Side-chain swaps in a minibinder against an LprI family protein

The target was a Pseudomonadaceae protein of the LprI family of lysozyme inhibitors, possibly a single domain of it. Its site was a mostly helical surface, with a loop at one edge, where charged side chains mingled with leucines and aromatic rings.

Target sequence: MNTKEKTSIALLILALPLLGQATENPCTEIKVSQHVAQCAKYRKDKSDTLLNLTYKNTFEKIKIQYINHSKLSRQYTETLKTAQRAWLRLRDADCKLEAFQIEETAEAYQTTLDNCTTKLNYDRIKFLDEVTANI

Starting binder, of 79 residues: LSSSERMNLEIFRDQAEYYLDEARRSNSPLEIRRLRDSLRGAAERFLRLAGSSEELAAEIRETYEQTLARLERIERERE

All structures were computed, and each effect came from comparing modelled interfaces, not from measurement. Each mutant was made from the running best, initially the starting binder, and judged against it.

The first mutant changed binder arginine 25 to tyrosine. The arginine had rested against target Arg89 despite their like charges. The swap was predicted to diminish binding greatly, and no reliable pose emerged. Removing a repulsion might have helped, so the contacts did not explain this result.

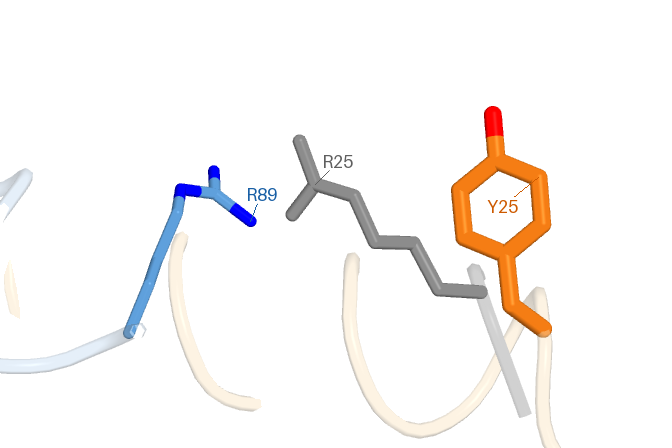
Arginine 25 to tyrosine beside target Arg89, with the old side chain gray, the new one orange and target residues blue. Throughout, dashed lines are the polar contacts of just the one model drawn; the text follows the consensus of the predictions, so the two can differ.

Another mutant combined leucine 1 to methionine, methionine 7 to isoleucine and isoleucine 11 to glutamine. Binder Leu1 had no lasting contact, while in the first helix Met7 lay against target Lys56 and Phe59, and Ile11 against Tyr55 and Lys56. The calculation strongly disfavored the set. The binder could not be placed with confidence, perhaps because this nonpolar patch was disturbed.

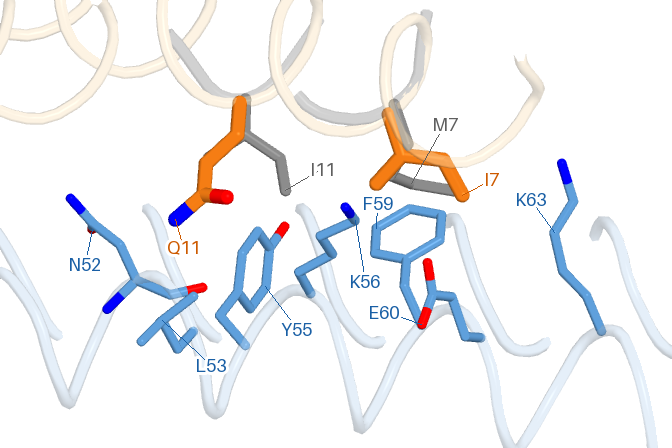
Isoleucine 11 to glutamine and methionine 7 to isoleucine, overlaid on the earlier pose near target Tyr55, Lys56 and Phe59.

Glutamate 17 to tyrosine, arginine 25 to asparagine and leucine 49 to glutamate came together. Binder Glu17 had no regular partner, Arg25 adjoined target Arg89, and Leu49, in the second helix, touched target Leu53. Affinity was expected to drop sharply, and the pose became uncertain. A charge facing a leucine was one possible cause.

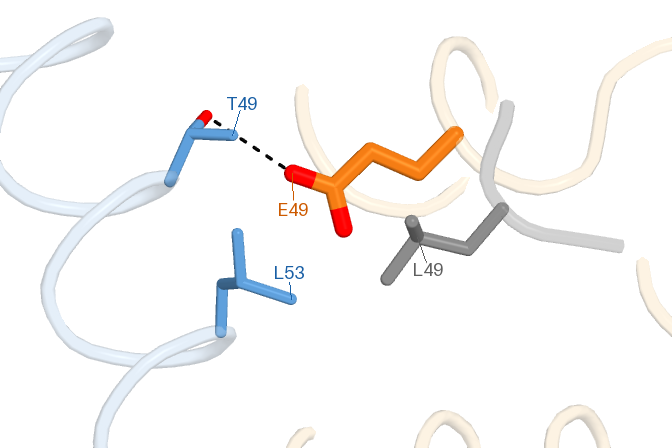
Leucine 49 to glutamate, with target Thr49 and Leu53.

Isoleucine 11 to tyrosine, made alone, replaced the side chain lying on target Tyr55 and Lys56. It was heavily disfavored by the calculation. The binder shifted, bringing Tyr11 against target Lys46, Thr49 and Leu53, Arg45 against target Thr54, and Arg48 near the like charge of target Lys61. The ring was probably too large for the original seat.

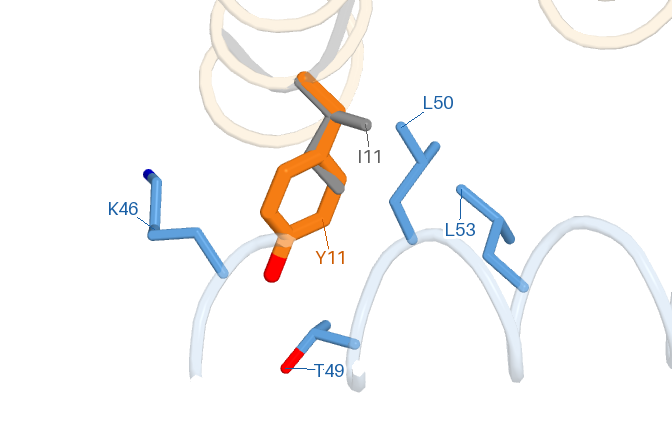
Isoleucine 11 to tyrosine, with the old binder overlaid on the new pose near target Lys46, Thr49 and Leu53.

Isoleucine 11 to lysine altered the same contact with target Tyr55 and Lys56. Binding was predicted to diminish steeply, with no dependable pose. Lysine would have put a positive charge beside target Lys56, where nonpolar packing seemed to be needed.

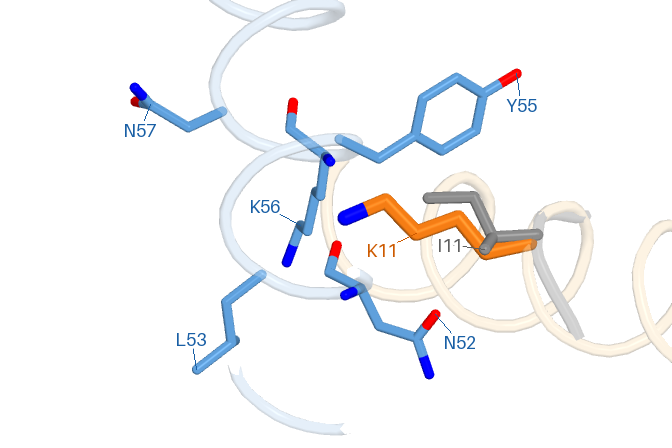
Isoleucine 11 to lysine, overlaid on the earlier pose near target Tyr55 and Lys56.

The next mutant carried tyrosine 18 to asparagine, arginine 34 to glutamine and arginine 48 to leucine. Binder Tyr18 had nestled against target Leu88 and Arg89, hydrogen bonding to Asp92 and the Leu88 backbone. Binder Arg34 had lain on target Tyr109, hydrogen bonding to Gln110 and the Glu104 backbone, while Arg48 only grazed target Gln21 and Thr49. The trio was expected to reduce affinity greatly and gave no trustworthy pose. The shorter amides at 18 and 34 may have fallen short of their partners.

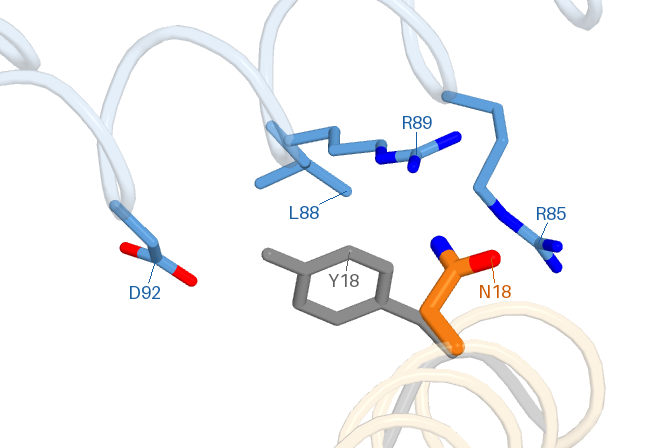
Tyrosine 18 to asparagine, overlaid on the earlier pose near target Leu88, Arg89 and Asp92.

Phenylalanine 46 to isoleucine removed a second-helix ring that rested on target Asn52. The calculation strongly disfavored it and left the pose unresolved. Isoleucine probably lacked the ring's reach and flat face, and it suits helices less well than leucine or methionine would.

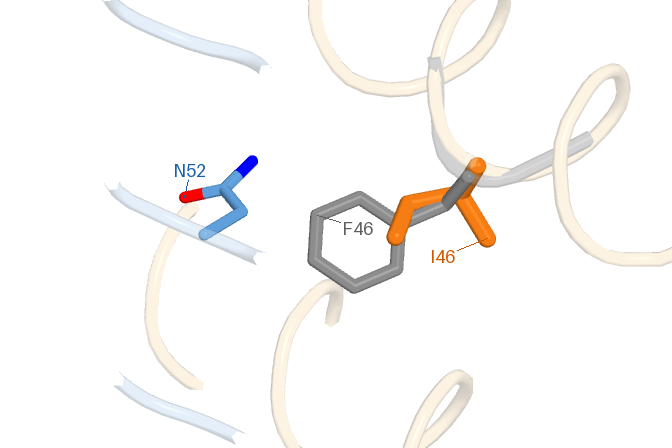
Phenylalanine 46 to isoleucine, with target Asn52.

Arginine 34 to tyrosine tested the residue that engaged target Glu104, Tyr109 and Gln110. It was predicted to diminish binding severely, and no clear placement was found. A tyrosine could pack, but presumably could not replace the hydrogen bonds of arginine's flexible, charged tip.

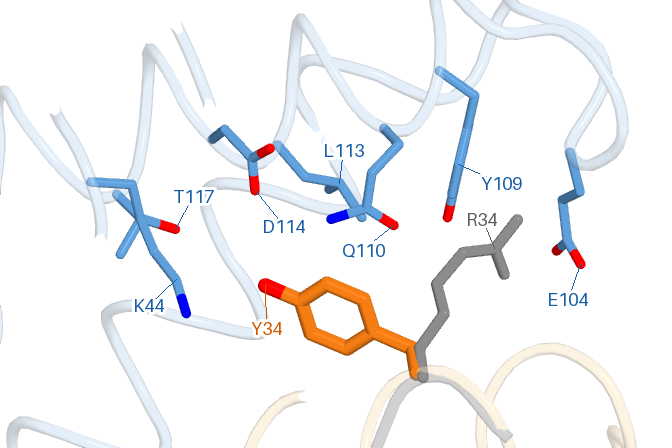
Arginine 34 to tyrosine, overlaid on the earlier pose near target Glu104, Tyr109 and Gln110.

Methionine 7 to phenylalanine changed the side chain touching target Lys56 and Phe59. A large reduction in affinity was expected, and the model settled on no pose. The rigid ring may have been too bulky for this spot.

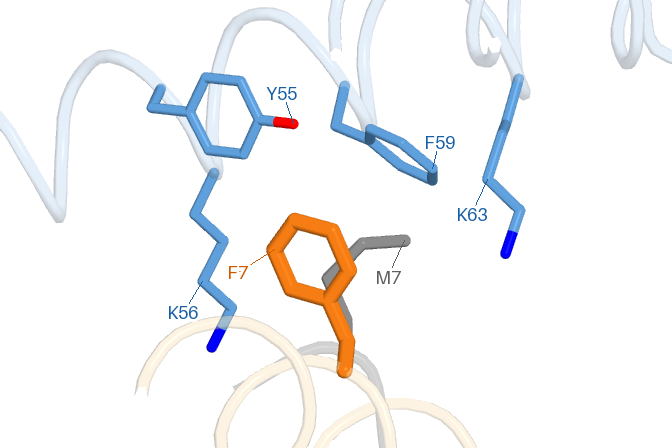
Methionine 7 to phenylalanine, with target Lys56 and Phe59.

Isoleucine 11 to valine trimmed one carbon from the residue against target Tyr55 and Lys56. This too was strongly disfavored by the calculation, with no credible pose. Since larger, charged and smaller replacements had all fared badly, the position appeared to need a closely fitting hydrophobe.

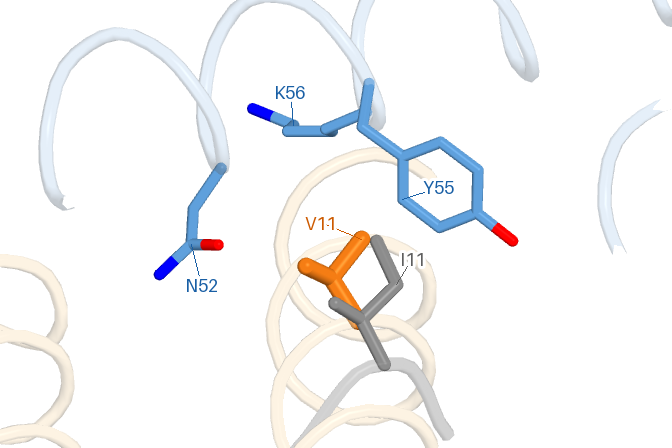
Isoleucine 11 to valine, with target Asn52, Tyr55 and Lys56.

Tyrosine 18 to phenylalanine removed the hydroxyl that bonded to target Asp92 and the Leu88 backbone. Predicted binding diminished greatly. The ring still lay against target Leu88 and Arg89, but the hydrogen bonds were gone, suggesting that the hydroxyl was a key anchor.

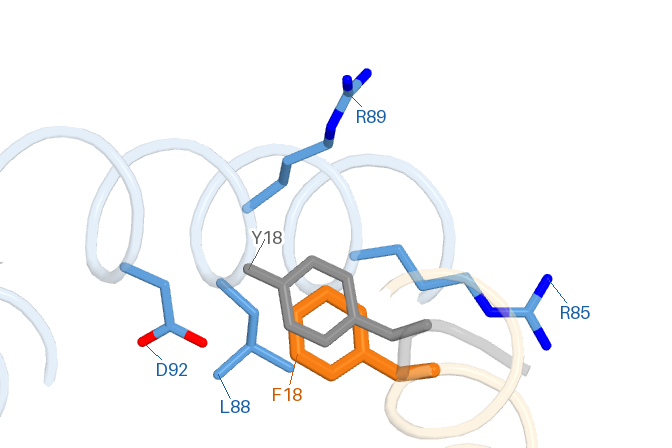
Tyrosine 18 to phenylalanine, with target Leu88, Arg89 and Asp92.

Isoleucine 11 to glutamate was joined by glutamine 15 to phenylalanine and leucine 30 to asparagine. Binder Ile11 sat on target Tyr55 and Lys56, whereas Gln15 only brushed target Leu88, and Leu30 skimmed Glu104 and Thr105. The mutant was expected to reduce affinity sharply and could not be placed reliably. Losing Ile11 was a plausible cause, though the other swaps may have contributed.

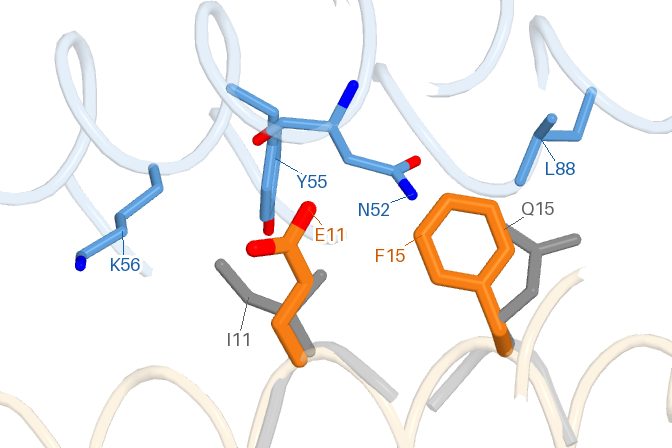
Isoleucine 11 to glutamate and glutamine 15 to phenylalanine, with target Tyr55, Lys56 and Leu88.

A further mutant had glutamate 31 to tyrosine, arginine 48 to tyrosine and leucine 49 to methionine. Binder Glu31 had formed a salt bridge with target Lys96, Arg48 had grazed target Gln21 and Thr49, and Leu49 had met Leu53. The calculation heavily disfavored the combination, whose pose was indeterminate. Loss of the salt bridge may have been partly responsible.

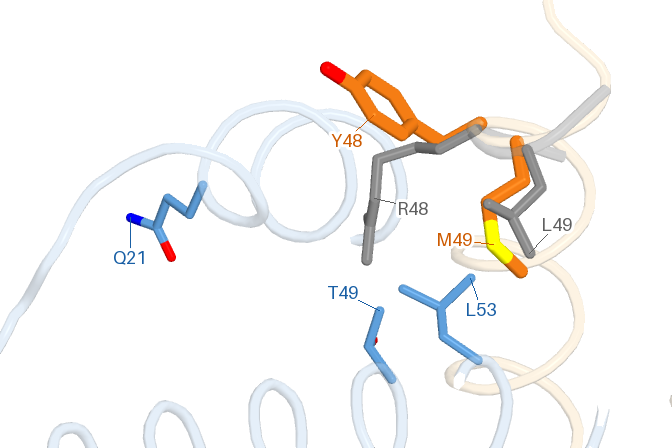
Arginine 48 to tyrosine and leucine 49 to methionine, with target Gln21, Thr49 and Leu53.

Methionine 7 to leucine returned to the contact with target Lys56 and Phe59. It was predicted to boost binding greatly and became the running best. The pose shifted, and Leu7 kept both partners while also reaching target Glu60. Leucine probably fitted more snugly than flexible methionine, without phenylalanine's bulk or isoleucine's branch next to the backbone.

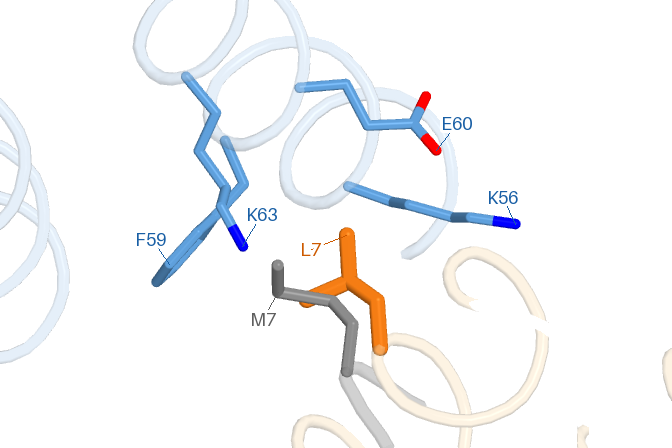
Methionine 7 to leucine, with target Lys56, Phe59 and Glu60.

On this background came glutamate 22 to leucine, glutamate 31 to arginine and glutamate 44 to alanine. Binder Glu22 had lightly touched target Arg89, Glu31 had paired with Lys96, and Glu44 had no stable partner. Expected affinity was much reduced. The binder took a different pose, with Leu22 on target Lys126 and neither Arg31 nor Ala44 in steady contact. Removing acids that faced basic target residues probably undermined the original arrangement.

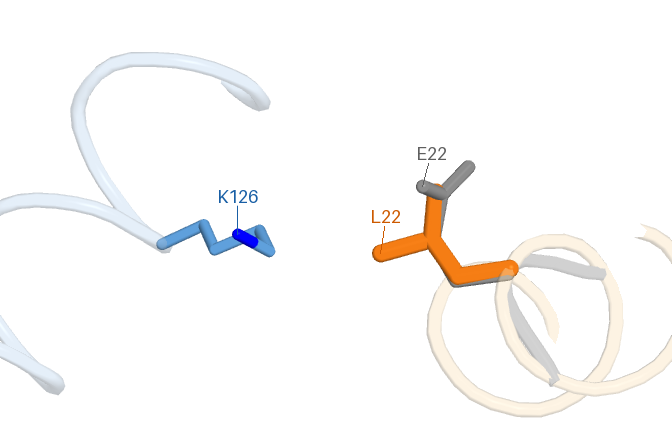
Glutamate 22 to leucine, with the old binder overlaid on the new pose near target Lys126.

Glutamate 10 to lysine, arginine 48 to aspartate and glutamate 65 to arginine reversed three charges. Binder Glu10 had formed a salt bridge with target Lys81, as Arg48 now did with target Asp45, while third-helix Glu65 scarcely reached target Leu12. The calculation strongly disfavored this mutant and gave no convincing pose. Both bridges would have become like-charge pairs, a likely but unisolated cause.

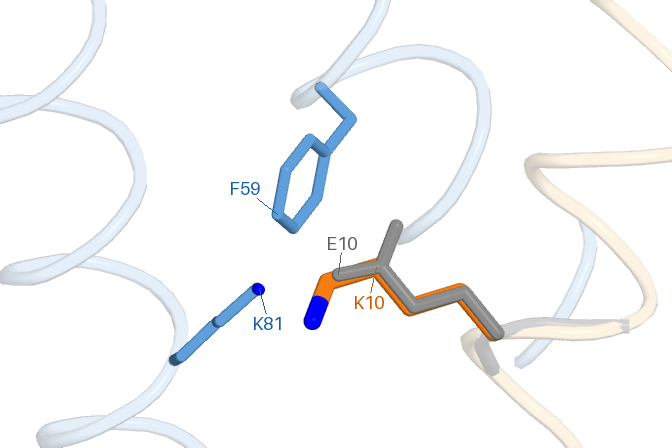
Glutamate 10 to lysine, overlaid on the earlier pose near target Phe59 and Lys81.

Glutamate 44 to arginine changed a second-helix residue with no consistent target contact. It was predicted to diminish binding greatly. The arginine found no partner either, and a backbone hydrogen bond between binder Asp14 and target Arg85 disappeared. The contacts did not explain this distant effect.

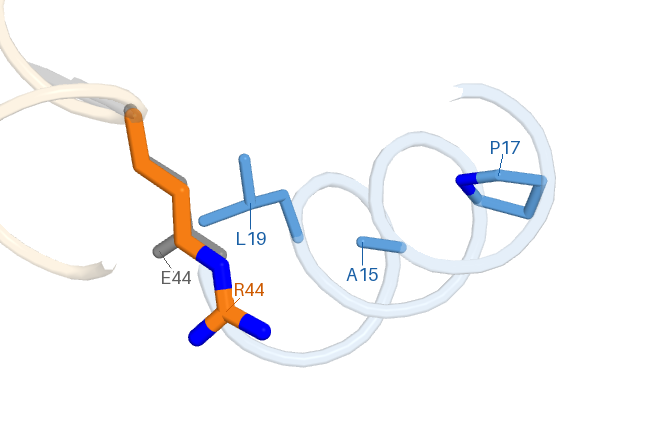
Glutamate 44 to arginine, with target Ala15, Pro17 and Leu19.

Aspartate 21 to glutamate was combined with alanine 42 to glutamine and arginine 48 to alanine. Binder Asp21 and Arg48 had formed salt bridges with target Arg85 and Asp45 respectively, and Ala42 had no steady contact. The mutant was expected to enhance affinity and became the running best. Glu21 kept its bridge, Gln42 hydrogen bonded to target Asn52, and Ala48 lost touch with the target. Binder Arg25 and Arg45 also stopped packing against target Arg89 and Asp45 respectively. The new hydrogen bond or glutamate's longer reach may have outweighed these losses, but no swap was tested alone.

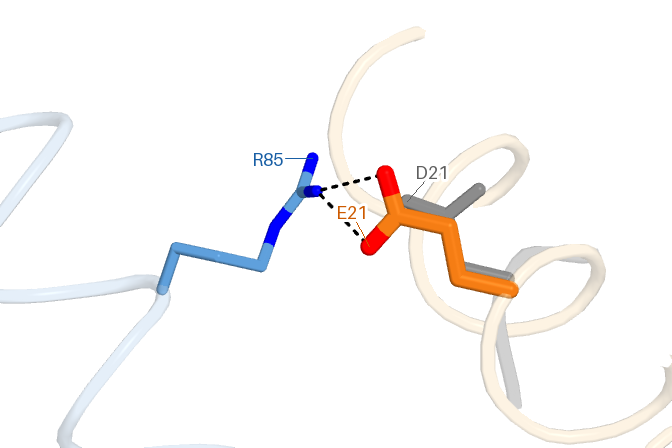
Aspartate 21 to glutamate, with target Arg85.

The best design overall thus carried Leu7, Glu21, Gln42 and Ala48. It had a confidently modelled interface and was predicted to bind far better than the start.

Final binder: LSSSERLNLEIFRDQAEYYLEEARRSNSPLEIRRLRDSLRGQAERFLALAGSSEELAAEIRETYEQTLARLERIERERE

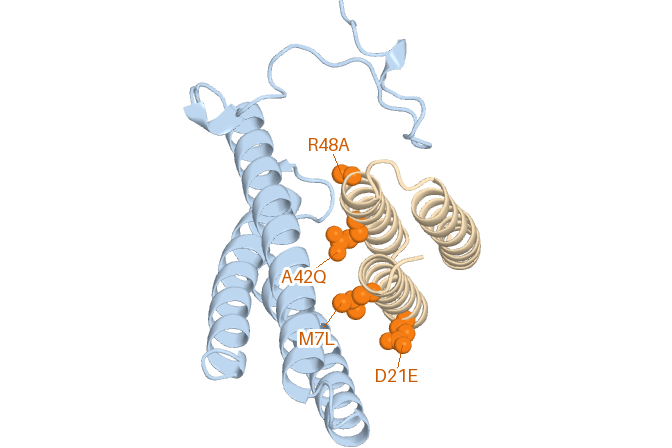
The whole final complex, with the target pale blue, the binder pale orange and side chains that differ from the start as orange spheres.

The predictions favored medium-sized aliphatic side chains against target Tyr55, Lys56 and Phe59, specifically leucine at binder position 7 and isoleucine at 11. They also favored tyrosine at 18, its hydroxyl reaching target Asp92 and the Leu88 backbone, arginine at 34 against target Glu104 and Tyr109, and phenylalanine at 46 on Asn52. Support was less direct for glutamine at 42 and for glutamates at 10, 21, 22 and 31, which faced target Lys81, Arg85, Arg89 and Lys96 respectively. The salt bridge from binder position 48 appeared dispensable. The calculations argued against aromatic rings at 7 and 11, a smaller or charged residue at 11, and probably charge reversal at the salt bridges. They also disfavored tyrosine at 25 and arginine at 44, for reasons the contacts left unclear.